Researcher: The surface this binder covers, on a bacterial N-acetyltransferase domain-containing protein, includes a helix bearing hydrophobic and polar side chains, with charged residues around it. The binder is an 82-residue minibinder.

Target sequence: MSPVYLRKPQRSDLTEIRHAYSNSIHLHRPWTYPPTDFEHYLAQEHRYFVCLKENHAIVGTFNISNIVRGYFHSAYLGYEAFYPYAGHGYMRHGLQLVLKEAFQTLNLHRLEANIQPDNLTSIRLVSNAGFVKEGFSRQYLRVGGKEWKDHERWAILNSDWTDQKYQAF

Starting binder: MSLEDLLLGRSESSYESEEARAAYRFVRRLAARGKTQYQAARLLMDRGFSDDAIIKVLFGVDDVEEEDRAFMRRLREEFARE

Modelled complex:
């Protein structure tokens, strides 16, 4: 039985999520930086909070972004764990729930995670979930307003993807 | 996250095996020299530390599972290609 569940953000989460980011700077730097607009952040359509079943605390977040349909049916995956919950396996369980959402509810074919090569904790998370390294992207993203950082492209495929426009017949 | 941040709240007594304690001491020396988690993983492997010890110290895993060992095998293969 998973110790966590996923839910969508609510405006009432503002105080908790602001504290979560403030307390987690040590976990996130130098890889990610806190949002500058938490109202926009909480309104994101495909943002999910990973919450403990026992007390409903927000222990981490996943976001699915840049969904492209047509011939792609693909998207990018982002995530952040929060102090003091990091290192307890909660994000591993949360990632399985997010993959279920992405592949069953959103019927995506592919999710990509672009990860700096030095971020071994992040690589471990996606590698253990079945993502496969597909390539290396030179100077993929400018991080923290400083350097352009190399990233590895990791991806996972939905072997059960279906073309839903024909299922009604 | 720096190695110093990764080791916050940990001490030598956080680890039960002598190998894990030795790995911890080595990583603390690397942190003092500004090494990254990536560099530390490489250096621990070069020194012959077991996958279990590396996972416990660098990834903060208390109860090492087979998927953790599988990850370390994949990481070693990647480093060997470089």
């Amino acid at each position: 039985m998973s110790p966590v569940y996923l839910r969508k953000p609510q405006r009432s989460d503002l105080t908790e999520i602001r504290h979560a980011y403030s307390n987690s700077i040590h976990l996130h730097r130098p890889w990610t930086y806190p949002p500058t607009d938490f109202e926009h952040y909480l309104a994101q359509e495909h943002r999910y909070f990973v919450c403990l079943k026992e007390n409903h605390a927000i222990v981490g977040t996943f976001n699915i972004s840049n969904i492209v349909r047509g011939y792609f049916h693909s998207a990018y995956l982002g995530y952040e764990a929060f102090y003091p919950y990091a290192g307890h396996g909660y994000m591993r369980h949360g990632l399985q729930l997010v993959l279920k959402e992405a592949f069953q509810t959103l019927n995506l074919h592919r999710l990509e995670a672009n990860i700096q090569p030095d971020n071994l904790t992040s690589i471990r998370l996606v590698s253990n979930a079945g993502f496969v390294k597909e390539g290396f992207s030179r100077q993929y993203l400018r991080v923290g307003g400083k350097e352009w950082k190399d990233h590895e492209r990791w991806a996972i495929l939905n072997s059960d993807w279906t073309d839903q426009k024909y299922q009604a017949f | 996250m720096s190695l110093e941040d990764l080791l916050l709240g940990r001490s030598e007594s956080s680890y039960e095996s002598e190998e894990a304690r030795a790995a911890y001491r080595f990583v603390r020396r690397l942190a003092a020299r500004g090494k990254t988690q990536y560099q530390a993983a490489r250096l621990l492997m070069d020194r012959g530390f077991s996958d279990d010890a590396i996972i416990k110290v660098l990834f903060g895993v208390d109860d090492v599972e087979e998927e953790d060992r599988a990850f370390m095998r994949r990481l070693r293969e990647e480093f060997a290609r470089e």

Modeller: All structures and outcomes here are computed predictions, not measurements. Each round makes replacements in the parent, the best binder so far, and is compared with it.

Researcher: Would A41S/E78L strengthen how the binder grips the target?

Modeller: No, the predicted grip weakens. In the parent, Ala41 grazes target Leu120, while Glu78 forms a salt bridge with target Lys133 and lies near the like-charged target Glu152. The variant has no reliable pose. Losing the bridge or placing a hydroxyl beside leucine could be responsible.

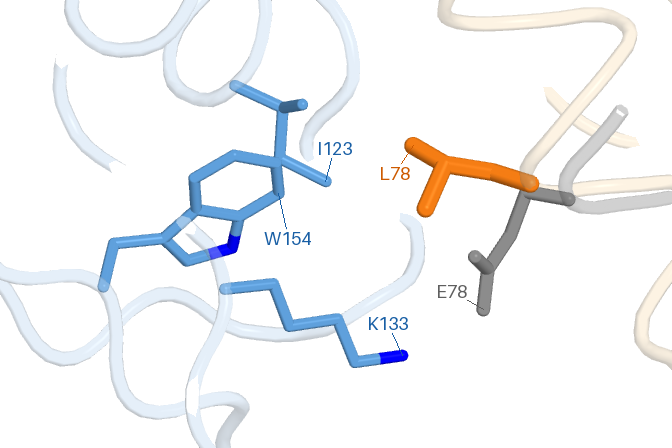
E78L beside target Ile123, Lys133 and Trp154, with the old side chain gray, the new one orange and target residues blue. Only one of the repeated predictions is pictured each time, with dashes for its possible hydrogen bonds; the discussion ignores those that don't recur across predictions.

Researcher: Verdict on Y38R/E78R?

Modeller: Strongly detrimental, as modelled. Binder Tyr38 rests against target Asp118 and Leu120, and arginine trades that ring for a flexible, charged chain. The charge at binder position 78 also reverses. With no dependable pose, neither replacement can be singled out.

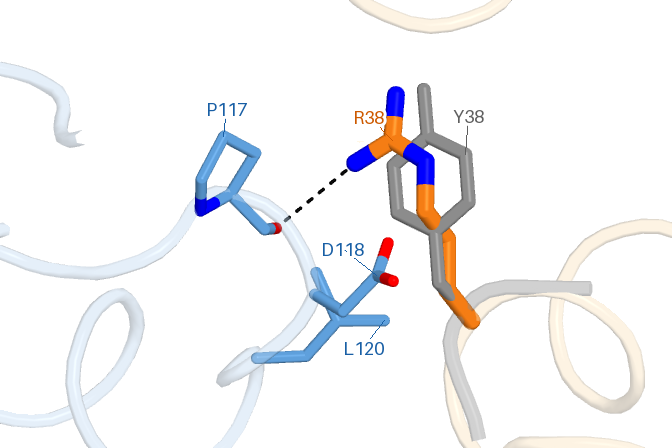
Y38R with target Pro117, Asp118 and Leu120.

Researcher: Is E67V/F71L better, worse or a tie?

Modeller: A predicted tie, so the parent stays. Binder position 67 gives up a salt bridge to target Arg92 and lies against target Asn128 instead. Binder Phe71 covers target Ile123 and Arg124, whereas leucine keeps only Arg124. Elsewhere, binder Gln37 gains contact with target Leu120, and binder Arg74 trades its hydrogen bond to target Ser127 for a salt bridge to Glu152, near the positive Lys133. Gains and losses may cancel.

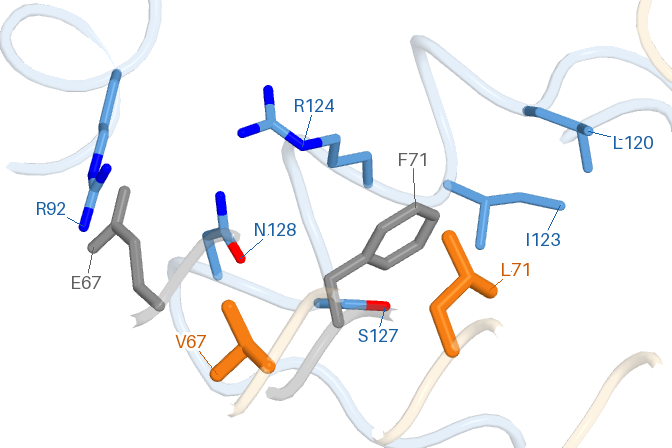
F71L and E67V with target Arg92, Ile123, Arg124 and Asn128.

Researcher: Rate M1V/D5N as positive, negative or null for affinity.

Modeller: Null, the prediction suggests. Binder Val1 keeps methionine's contact with target Leu27 and its hydrogen bond to target Arg29, which joins two backbones and so needs no particular side chain. Binder Asn5 sits against target His26 as aspartate does, suggesting that the charge is dispensable.

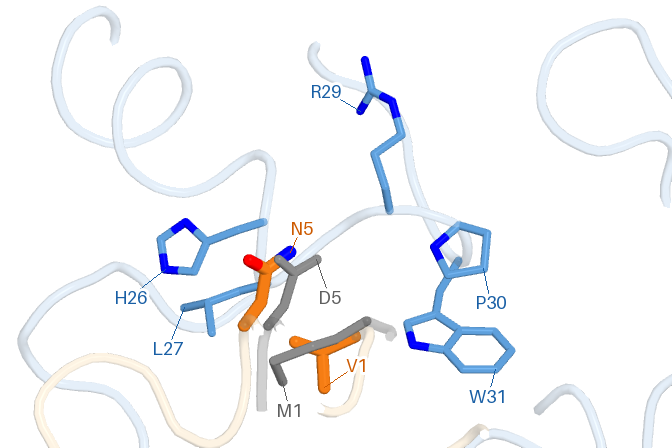
M1V and D5N with target His26, Leu27 and Arg29.

Researcher: Would M1Q/F59Q tighten the grip?

Modeller: No, it is expected to loosen it. Phe59, in the binder's fourth helix, lies across target Leu120, Thr121 and Arg124, and binder Met1 meets target Leu27. Polar amides probably substitute poorly for that hydrophobic packing, though the variant cannot be placed with confidence.

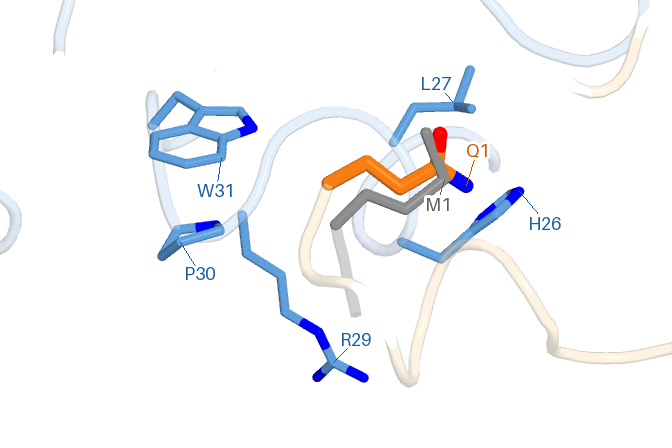
M1Q with target His26, Leu27 and Arg29.

Researcher: What is the verdict on Q37H/F71Y?

Modeller: Highly detrimental in the prediction, leaving no trustworthy pose. Binder Gln37 hydrogen-bonds to target Thr121, a link that the more rigid histidine may not reproduce. Tyrosine adds a hydroxyl to the ring that meets target Ile123 and Arg124, where it may lack room or a partner.

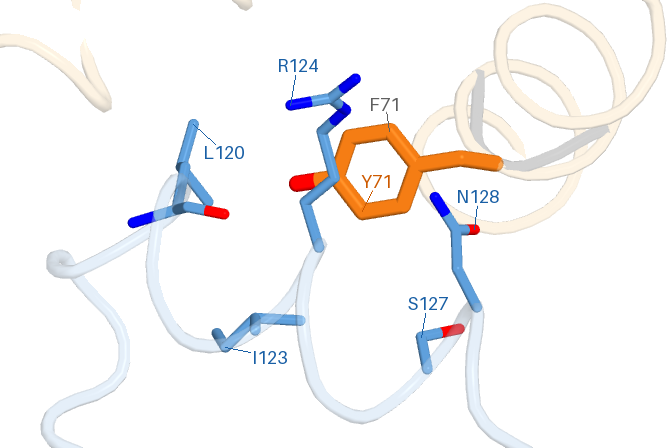
F71Y overlaid on the parent's pose, with target Ile123, Arg124 and Ser127.

Researcher: Tag F59Y/E65D as better, worse or a tie.

Modeller: Far worse, as computed. Binder position 59 gains a hydroxyl near target Leu120, Thr121 and Arg124, and the binder's loop acid that pairs with target Arg92 becomes shorter. Burying an unpaired hydroxyl is costly, but without a settled pose that explanation is tentative.

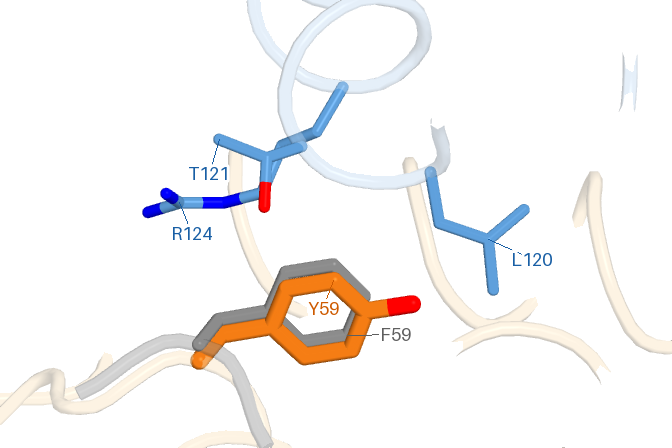
F59Y overlaid on the parent's pose, with target Leu120, Thr121 and Arg124.

Researcher: How does D5E/E65M rate for affinity?

Modeller: Most likely null, by the prediction. The longer binder Glu5 stays against target His26 and adds a hydrogen bond to it. Binder Met65 loses the salt bridge to target Arg92 and finds no lasting contact. Either the effects offset each other or neither matters much here.

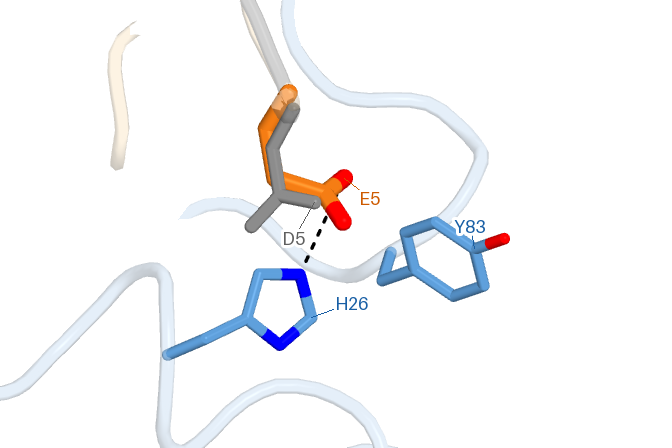
D5E with target His26 and Tyr83, the parent overlaid on the variant's pose.

Researcher: Would F59I/F71K strengthen binding?

Modeller: No, predicted binding falls sharply, and no clear pose emerges. The parent's two phenylalanines together cover target Leu120, Thr121, Ile123 and Arg124. Isoleucine offers less surface, and lysine brings positive charge toward that arginine, so both plausibly fit this helix poorly.

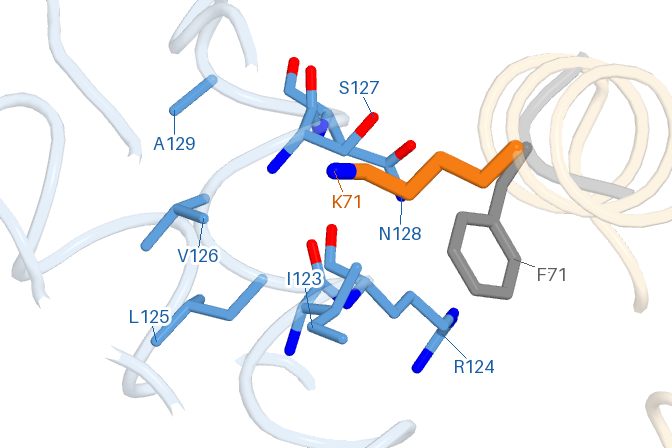
F71K overlaid on the parent's pose, with target Ile123, Arg124 and Asn128.

Researcher: Your verdict on D5H/V61Y?

Modeller: Neutral, as modelled. Binder His5 still leans on target His26. In the binder's loop, Val61 only brushes target Arg124, and tyrosine only brushes target His88, so the added bulk seems to contribute little. Binder Arg74 also gains contact with target Trp154, without a net benefit.

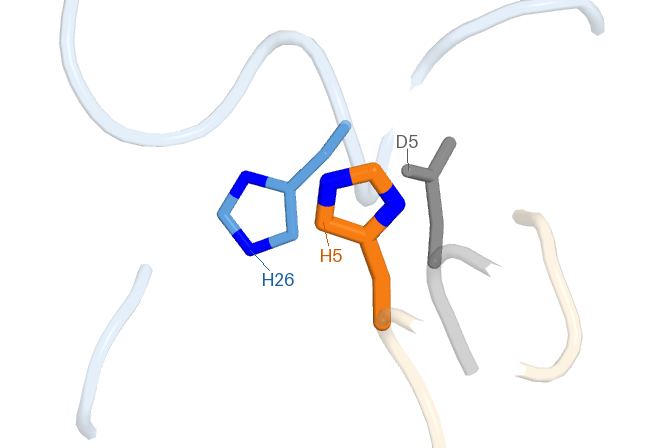
D5H with target His26.

Researcher: Better, worse or a tie for F71V/E78Q?

Modeller: Much worse in the prediction. Valine is probably too short to cover target Ile123 and Arg124 as the ring does, and neutral glutamine cannot keep the salt bridge to target Lys133. The variant's own contacts are uncertain.

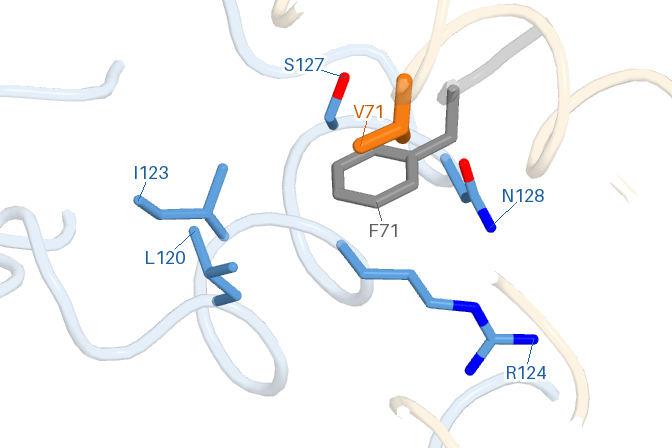
F71V with target Leu120, Ile123 and Arg124.

Researcher: Is E67Q/D68I positive, negative or null for affinity?

Modeller: Strongly negative is the expectation. In the binder's fifth helix, Glu67 pairs with target Arg92 and Asp68 with target Arg124. Both charges go, and no reliable pose remains. Since the round containing E67V ties, losing Asp68 is the likelier cause.

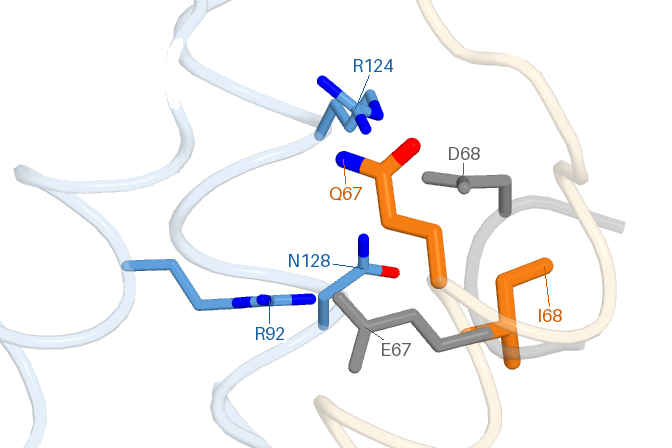
D68I and E67Q overlaid on the parent's pose, with target Arg92, Arg124 and Asn128.

Researcher: Would V61A/E65D give a firmer grip?

Modeller: Yes, a far firmer predicted grip, and this variant becomes the parent. The contacts at these positions do not explain it: binder Ala61 skims target Arg124 as valine does, and binder Asp65 keeps the bridge to target Arg92. It does suggest that tyrosine is the problem in F59Y/E65D.

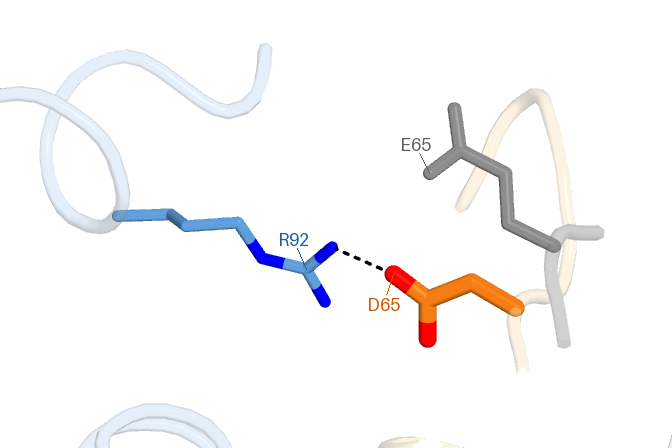
E65D with target Arg92.

Researcher: Verdict on Y38F/L75I?

Modeller: Detrimental, as computed. Binder Phe38 retains tyrosine's packing against target Asp118 and Leu120. Binder Leu75 also rests on Leu120, but isoleucine, which branches nearer the backbone, hardly reaches it. That looser fit may explain the loss, although the missing hydroxyl could contribute.

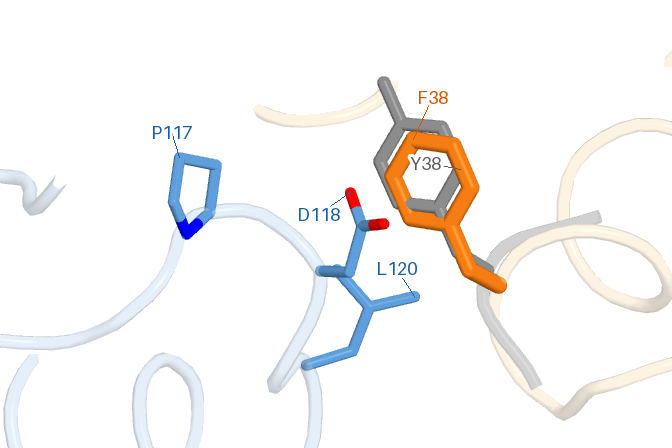
Y38F with target Pro117, Asp118 and Leu120.

Researcher: How would you tag D68T/F71A?

Modeller: Far worse, by the prediction, with no convincing pose. In this parent, Asp68 bridges to target Arg92 and Arg124 and hydrogen-bonds to target Asn128. Threonine removes that charge, while alanine removes the ring over target Ile123 and Arg124. Arg124 thus probably loses both an ionic partner and a packing partner.

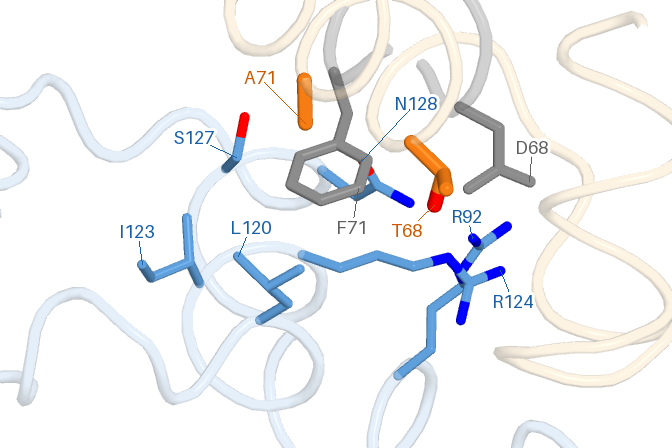
F71A and D68T overlaid on the parent's pose, with target Arg92, Ile123, Arg124 and Asn128.

Researcher: Rate Y38W/F59Y for affinity.

Modeller: Very negative, as modelled, and the placement is uncertain. Tryptophan may be too bulky for tyrosine's site on target Asp118 and Leu120. F59Y again accompanies a large loss, suggesting that the patch formed by target Leu120, Thr121 and Arg124 prefers a ring without a hydroxyl.

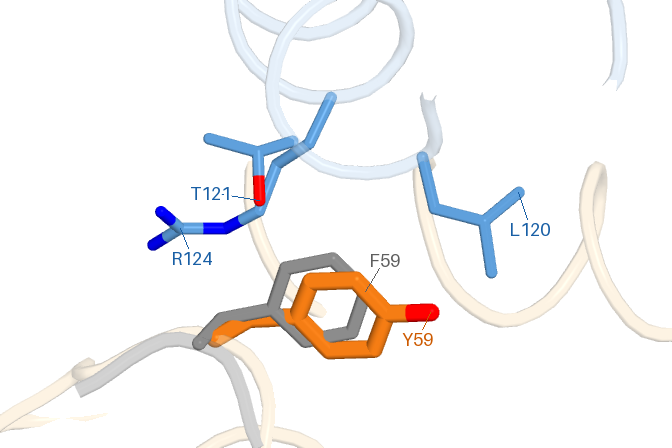
F59Y superimposed on the parent's pose, beside target Leu120, Thr121 and Arg124.

Researcher: Would D65E/E67D strengthen the hold?

Modeller: Yes, predicted binding improves, and both replacements carry forward. Binder Asp65 bridges only to target Arg92. Glutamate, one carbon longer, lies against Arg92, bridges to both it and target Arg124, and hydrogen-bonds to target Asn128. Binder position 67 touches Asn128 either way, and binder Ile55 now meets Arg124. The longer reach plausibly helps, though it is not tested alone.

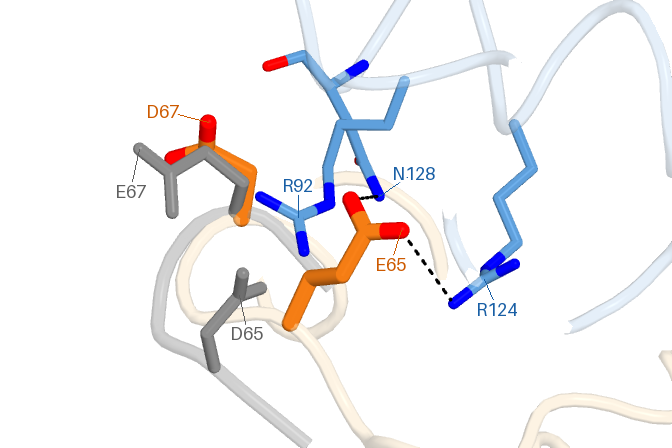
D65E and E67D with target Arg92, Arg124 and Asn128.

Researcher: What is the verdict on D67E/E78R?

Modeller: Strongly beneficial in the prediction, making this the parent. Binder position 67 stays against target Asn128. Binder Glu78 pairs with target Lys133 but sits near target Glu152. Arginine reverses that arrangement, pairing with Glu152 while near Lys133, and adds a hydrogen bond to the backbone of target Pro117. That extra anchor may explain the gain, though D67E could share in it. The loss with Y38R/E78R now points toward Y38R.

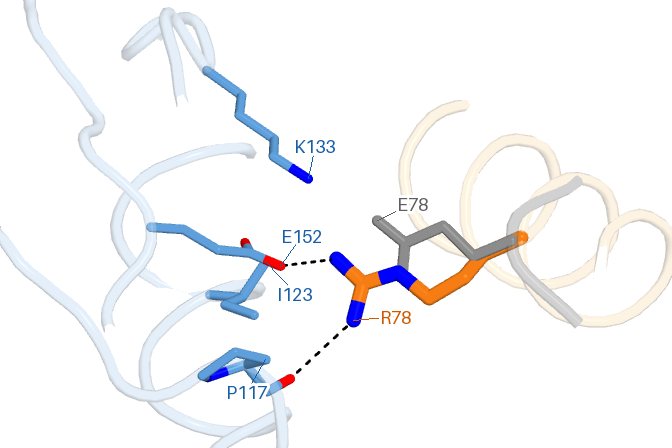
E78R with target Pro117, Lys133 and Glu152.

Researcher: Which design is best overall?

Modeller: That one, which is predicted to bind far better than the start and has a confidently modelled interface. Binder positions 65 and 67 are both back to glutamate, so the net change is V61A/E78R.

Final binder: MSLEDLLLGRSESSYESEEARAAYRFVRRLAARGKTQYQAARLLMDRGFSDDAIIKVLFGADDVEEEDRAFMRRLRERFARE

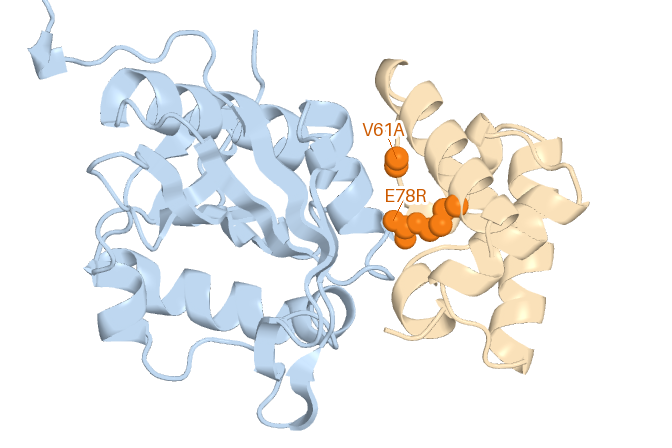
The whole final complex, target pale blue and binder pale orange, with side chains that differ from the start as orange spheres.

Researcher: What does this target want from a binder?

Modeller: The predictions favor hydrophobic cover over target Leu120, Ile123 and Arg124, supplied by binder Tyr38, Phe59, Phe71 and Leu75. They favor acids at binder positions 65 and 68, facing target Arg92, Arg124 and Asn128, along with a small alanine at binder position 61 and an arginine at 78 that reaches target Glu152 and Pro117. Binder position 5 accepts varied side chains, and position 1 accepts valine.

Because the replacements come in pairs, what to avoid is an inference. The predictions disfavor replacing binder Phe59, removing the charge of Asp68, putting arginine or tryptophan at 38, or loosening the packing at 75. They also disfavor small, charged or hydroxyl-bearing side chains at binder position 71, where leucine is the only tested substitute that appears tolerated.